Side chains at a nanobody interface with an Aeromonas DUF4019 protein

Our target is a DUF4019 domain-containing protein from Aeromonas. The site of interest brings together a helical patch, the face of several strands and a neighboring loop.

The target sequence is: MKKGLVTFTCLVSFFVAAQENDALSVARAWLETVDAGYYNQSYELTDNAFKSELSVSQWHDALDKFRHPLGMVVLRSEIALEKSECLPGRPDGKYMIIQFITKFEYAGSASETITLSKDSGDWLPVGYFIK

The binder is a nanobody, and it starts as: EVQLVESGGGLVQPGGSLRLSCAASGFTLSDYYMHWVRQAPGKGLEWIGRISLLETTYYAPSLKSLVTISRDNSKNTLYLQMNSLRAEDTATYYCVRVPMGWYYLSGGHWGQGTTVTVSS

Backbone model:
Amino acid sequence: MKKGLVTFTCLVSFFVAAQENDALSVARAWLETVDAGYYNQSYELTDNAFKSELSVSQWHDALDKFRHPLGMVVLRSEIALEKSECLPGRPDGKYMIIQFITKFEYAGSASETITLSKDSGDWLPVGYFIK
Amino acid sequence: EVQLVESGGGLVQPGGSLRLSCAASGFTLSDYYMHWVRQAPGKGLEWIGRISLLETTYYAPSLKSLVTISRDNSKNTLYLQMNSLRAEDTATYYCVRVPMGWYYLSGGHWGQGTTVTVSS
Repeated sequence: MKKGLVTFTCLVSFFVAAQENDALSVARAWLETVDAGYYNQSYELTDNAFKSELSVSQWHDALDKFRHPLGMVVLRSEIALEKSECLPGRPDGKYMIIQFITKFEYAGSASETITLSKDSGDWLPVGYFIK
Repeated sequence: EVQLVESGGGLVQPGGSLRLSCAASGFTLSDYYMHWVRQAPGKGLEWIGRISLLETTYYAPSLKSLVTISRDNSKNTLYLQMNSLRAEDTATYYCVRVPMGWYYLSGGHWGQGTTVTVSS
């Protein structure tokens, strides 16, 4: 039984348009590693905070379970790009949350959410899920 | 079948301590992010903290010095230790299983909750 959405308090912030384009480009390039099945490489590209939370083998196993069965990407369309200075359970900083609607070979359409952090000075992936 | 069963709630005096348990079945706890969330009567949901697959913990800043999240993988059980309890800690406490890389709890599996009442 679902108890509802947990509401988190975040500071509203603004990002310049160039930062949005950079983050989107990183997300698309990173997704190419996931699509190609290069799961260890996709882990290497994440930030250090993410790497302290799970191992490369745990990440690989998760993608084998949740992403691999979906097959090839037929069409991936960006549907949202959201800037935030905070995420639940992460330090305040600069984050980009990017959503795609993606048609997969074996699963029809699903939503992909990629979260990136600029904590290191570069946009690096820090989260990925498919719904 | 995935199940999460919280226990250990009850009546406790201000300044006291309490350990809540979340017994998991149908999956291995160490394969998932696990969260504790609470809801005070008449209030919205409040995130307490999480434990990662490698047991890295993170807490809401206001609760950081008062709570500890741990797990016992041999018992497939998650714990929340709460210290220096206050009346405002009166709430129903839930454990939540969340897929890896998630920060939104809406996609998670929730237990039924255990109620803690802090009363002088």

Everything here, structures and outcomes alike, is computed rather than measured and may be mistaken.

At the outset, the binder surrounds target E53 with a hydrogen bond from Y33, a salt bridge from R50 and backbone hydrogen bonds from CDR2. In CDR3, binder M100 lies against the helical patch, W102 meets target F129, and Y103 rests on the loop around target P88. We go through a ranked series of variants, comparing each with the parent sequence, meaning the best design up to that point.

Step 1. The substitution is Y33H, and the predicted effect is a far looser hold on the target. In the parent sequence, this CDR1 tyrosine lies against target E53 and hydrogen-bonds to it. With histidine, the binder cannot be placed reliably. The shorter side chain plausibly fails to reach the glutamate, and we keep tyrosine.

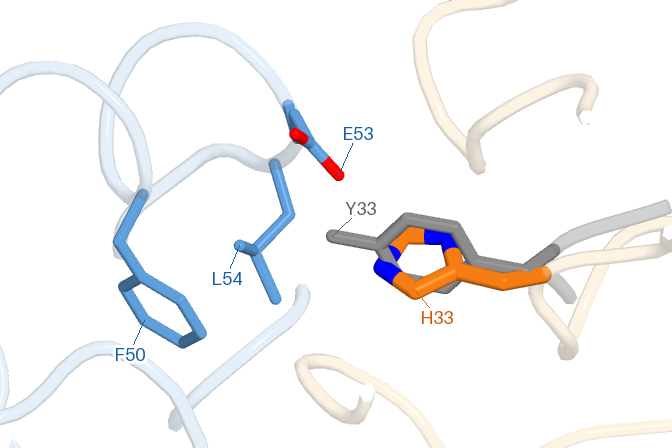
Y33H near target F50, E53 and L54, with the old side chain in gray, the new one in orange and target residues in blue. The close-ups each come from a single predicted structure, whose polar contacts are dashed; some don't hold up in repeat predictions, and the text doesn't count them.

Step 2. With W102G present, the binder's hold is expected to tighten greatly. The CDR3 tryptophan rests on target F129, which glycine hardly reaches. Binder Y103 gains contact with target T115 but loses its hydrogen bond to target R90, and binder W110 leaves target K3. These contacts do not explain so large a gain, though glycine may let the loop settle more easily. W102G is carried forward.

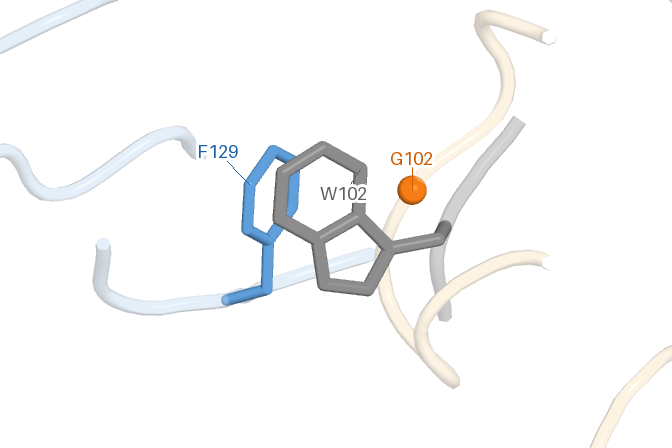
W102G beside target F129.

Step 3. The S30R+R50T+L53Y change seems to hurt predicted binding badly, leaving no dependable pose. Binder S30 in CDR1 only grazes target Q58, but in CDR2, R50 supplies the salt bridge to target E53, and L53 lies against target L54 and Q58. Losing the charge pair is a reasonable suspect, although we cannot separate the three substitutions. None is kept.

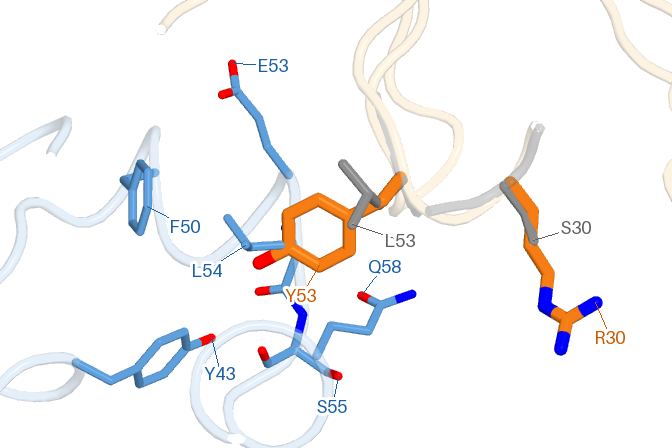
L53Y and S30R, laid onto the parent's pose, near target E53, L54 and Q58.

Step 4. We assess L54I, and the modeled binder falls far short of the parent sequence. This CDR2 leucine touches target E53 and L54 and shares a backbone hydrogen bond with the former. Isoleucine keeps all of that and adds target S52, while binder Y104 picks up target I97 and F129. The contacts leave the loss unexplained; perhaps branching close to the backbone strains the turn. Leucine stays.

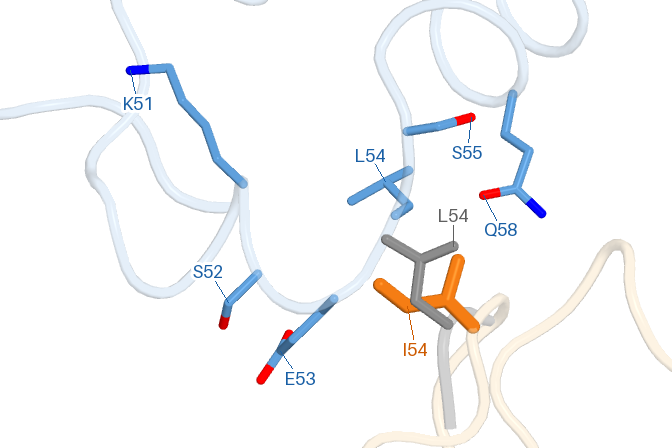
Binder L54I beside target S52, E53 and L54.

Step 5. When Y58M is modeled, the complex is stabilized. Tyrosine at this CDR2 position lies on target G89 and R90, and methionine extends the contact to target P91. Binder H35 and L105 also meet target P88, and binder R50 settles against target E53. A flexible side chain may follow this loop better in the current pose. Y58M joins the parent sequence.

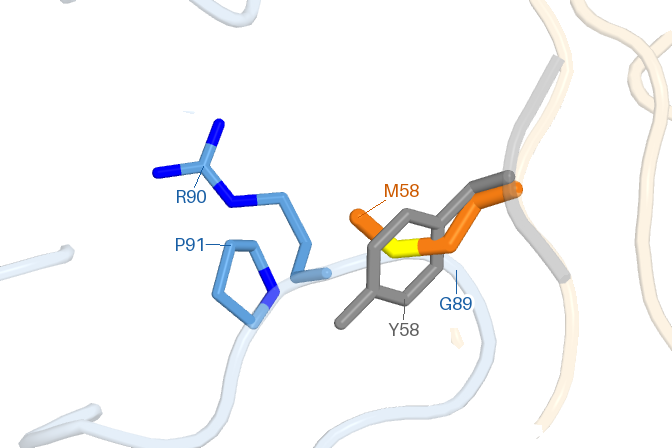
Y58M against target G89, R90 and P91.

Step 6. If the binder takes on L53F+Y103T, its engagement is predicted to be severely impaired. Binder L53 normally fits against target L54 and Q58, while binder Y103 spans target L87, R90, T115 and V126. The variant has no trustworthy placement. Phenylalanine may crowd the first site, or threonine may underfill the second, and we keep neither.

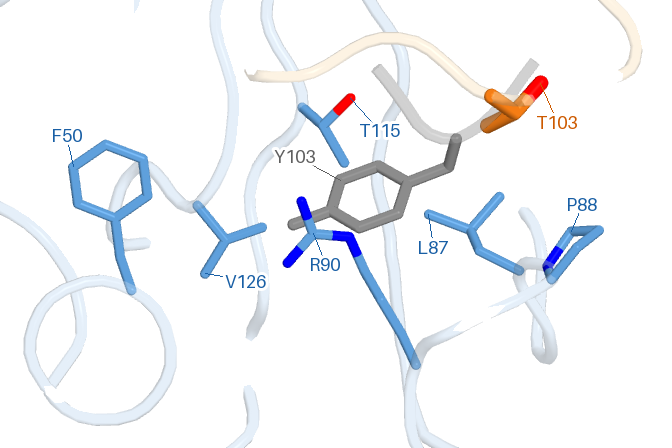
Y103T among target L87, R90, T115 and V126.

Step 7. The change is Y32K+L54V, and the computed hold is far looser, with no settled pose. Binder Y32 in CDR1 only brushes target F66, whereas binder L54 lies along target E53, L54 and S55. Valine branches near the backbone as isoleucine does, which echoes step 4, but the new lysine could also contribute. The parent sequence stands.

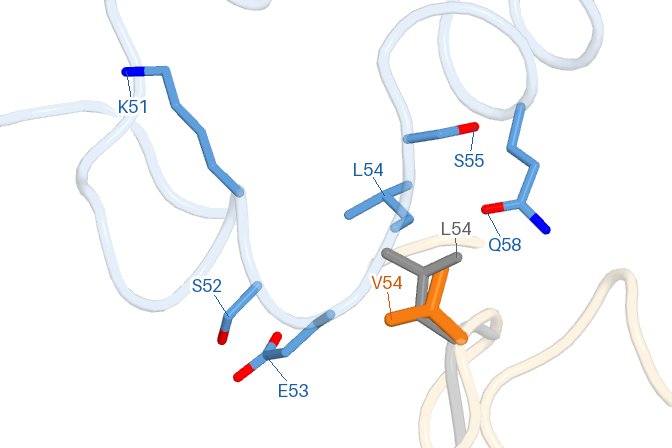
Binder L54V, laid onto the parent's pose, near target E53, L54 and S55.

Step 8. Provided T56K+G102W is present, the hold is predicted to tighten. In CDR2, threonine scarcely reaches target S52, while the longer lysine lies against it and forms a hydrogen bond. The restored tryptophan covers target T113 and F129, although binder H35 and W47 lose target P88. Removing this tryptophan is favorable in step 2, so either its surroundings now suit it or lysine outweighs its cost. Both substitutions go forward.

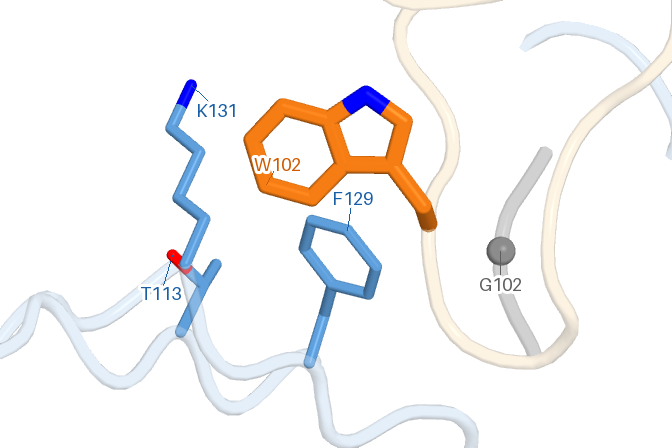
G102W near target T113, F129 and K131.

Step 9. The M58Y+Y104P+G107Y change seems to help predicted binding. The pose shifts, and binder position 58 leaves the target loop to hydrogen-bond with target E53. In CDR3, proline rests on target L87 and I97, replacing a tyrosine that hardly makes contact. Binder Y107 hydrogen-bonds to target E82 and covers target I97 and F129, where glycine offers no steady contact. Better coverage of the strands may explain the gain, but the credit belongs to the group, and all three are kept.

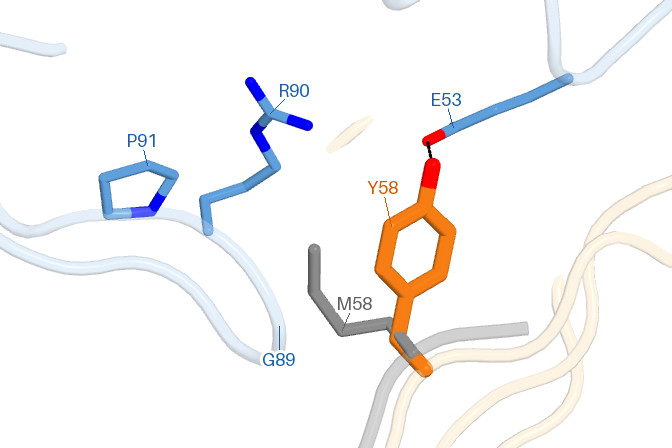
M58Y with target E53, G89, R90 and P91.

Step 10. We assess Y58N+M100N, and the binder is predicted to underperform the parent sequence. Binder position 58 loses its hydrogen bond to target E53. Binder M100 nestles among target L54, W59, A62 and F66, with a backbone hydrogen bond to target Y128, but asparagine only skims this pocket. A short polar group probably suits such a greasy surface poorly, though either substitution could be responsible. Both are dropped.

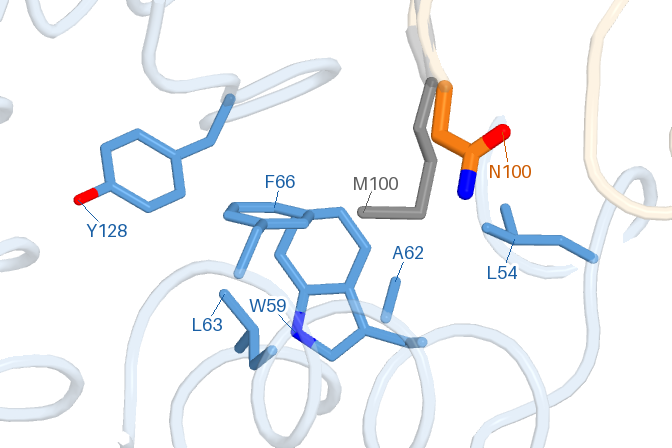
M100N among target L54, W59, A62, F66 and Y128.

Step 11. When R50T+L53S+L54Y is modeled, the complex is strongly destabilized, and no reliable arrangement emerges. These CDR2 substitutions remove the salt bridge to target E53 and replace both leucines whose backbones bond to it. R50T also appears in step 3, but never alone, so its own cost remains uncertain. We retain the parent sequence.

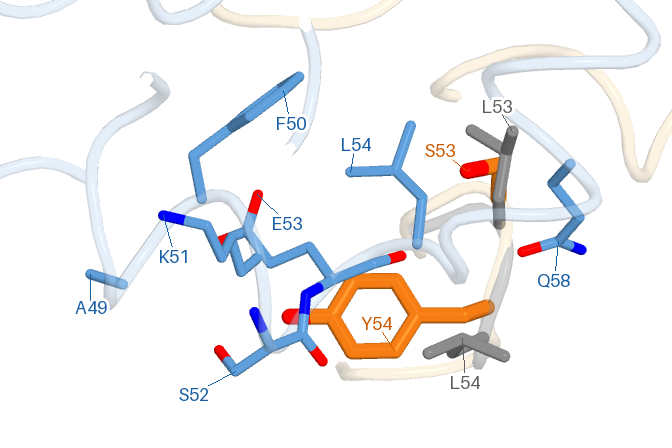
Binder L54Y and L53S, laid onto the parent's pose, near target E53, L54 and Q58.

Step 12. If the binder takes on G101A, we expect its engagement to be impaired. This CDR3 glycine makes only glancing contact, and alanine presses on target G127 and F129. Meanwhile, binder Y103 loses its contact with target T115 and its hydrogen bonds to the backbone of target T113 and G127. Even a methyl group apparently nudges the loop out of place, so glycine stays.

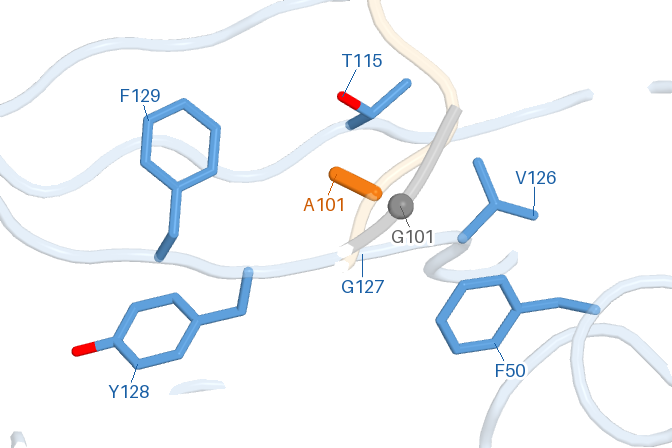
G101A near target V126, G127 and F129.

Step 13. The substitution is Y107L, and the predicted hold is much looser. Leucine still touches target F129 but gives up target I97 and the hydrogen bond to target E82. New contacts from binder M100 and W102 do not make up the difference. This position seems to need tyrosine's reach, ring or polar tip beyond simple hydrophobicity, and we keep it.

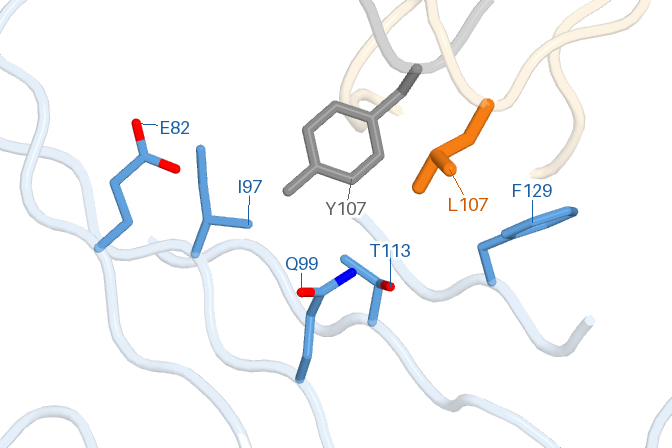
Y107L near target E82, I97 and F129.

Step 14. With S52R+P99W present, the hold is expected to loosen sharply. In CDR2, arginine keeps serine's contacts with target E53 and adds a hydrogen bond to the backbone of target S52. In CDR3, tryptophan keeps proline's contact with target F129 and adds target F66. However, target E53 loses its packing with binder Y33 and its backbone bond with binder L53. The added bulk may pry existing contacts apart, and neither substitution is kept.

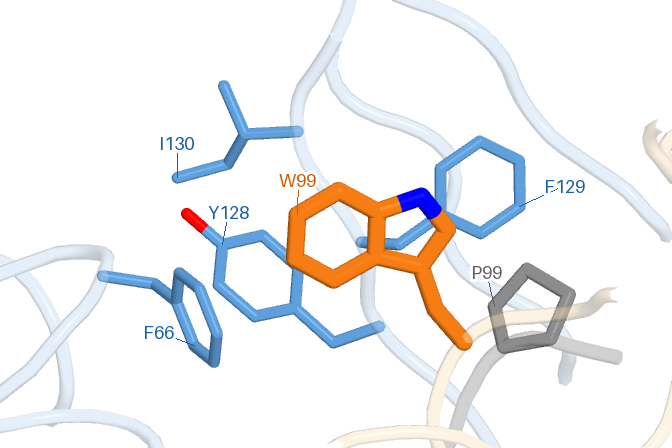
P99W near target F66, Y128 and F129.

Step 15. The Y103F change seems to do almost nothing to predicted binding. The CDR3 tyrosine hydrogen-bonds to the backbone of target T113, G127 and Y128. Phenylalanine loses those bonds but lies against the same residues and target F129. This suggests that the ring matters most, and that lost hydrogen bonds alone may not explain step 12. The parent sequence is unchanged.

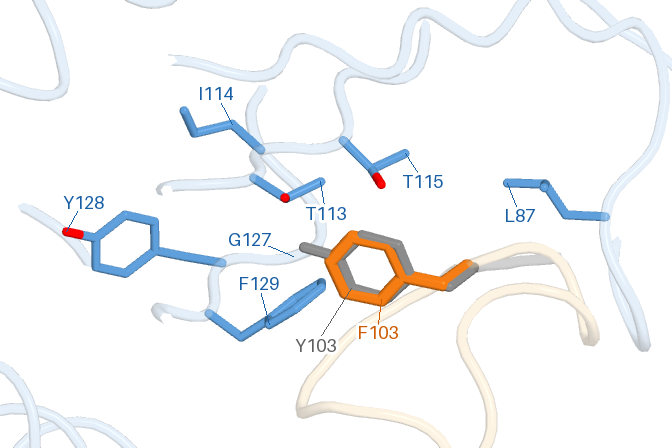
Y103F against target T113, G127, Y128 and F129.

The best design overall comes from step 9. It ranks far above the start, and its interface is predicted with confidence. Because positions 58 and 102 return to their starting residues, its net change is T56K+Y104P+G107Y.

Its sequence is: EVQLVESGGGLVQPGGSLRLSCAASGFTLSDYYMHWVRQAPGKGLEWIGRISLLEKTYYAPSLKSLVTISRDNSKNTLYLQMNSLRAEDTATYYCVRVPMGWYPLSYGHWGQGTTVTVSS

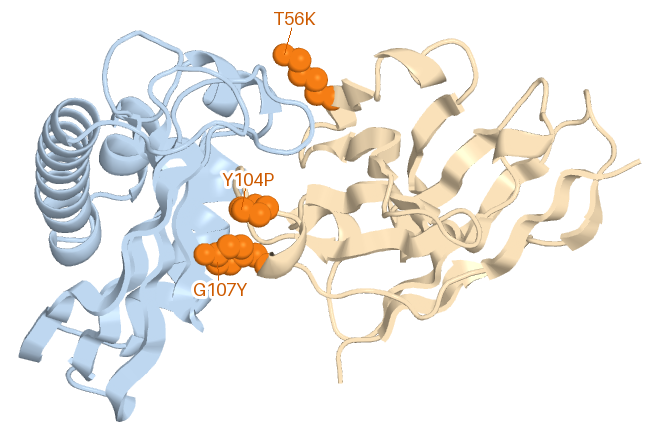
The whole final complex, with the target in pale blue, the binder in pale orange and side chains that differ from the start as orange spheres.

So what does this target want? The predictions favor a binder that surrounds target E53 with polar partners: the positive charge of R50 and hydrogen bonds from Y33, Y58 and W102. Alongside, they favor a small S52 and leucines at binder positions 53 and 54, holding CDR2 against the target backbone, with binder K56 reaching target S52.

In CDR3, they favor hydrophobic M100 against the helical patch, glycine at 101 and an aromatic ring at 103. Binder W102, costly at the start, ends up bridging helix and strands from target F50 to V126. Binder P104 and Y107 cover target I97, with the tyrosine also bonding to target E82.

The predictions argue against histidine at binder position 33, isoleucine at 54, alanine at 101 and leucine at 107. Less certainly, since these come in combinations, they disfavor losing the charge at 50, a short polar residue at 100, and extra bulk at 52 or 99.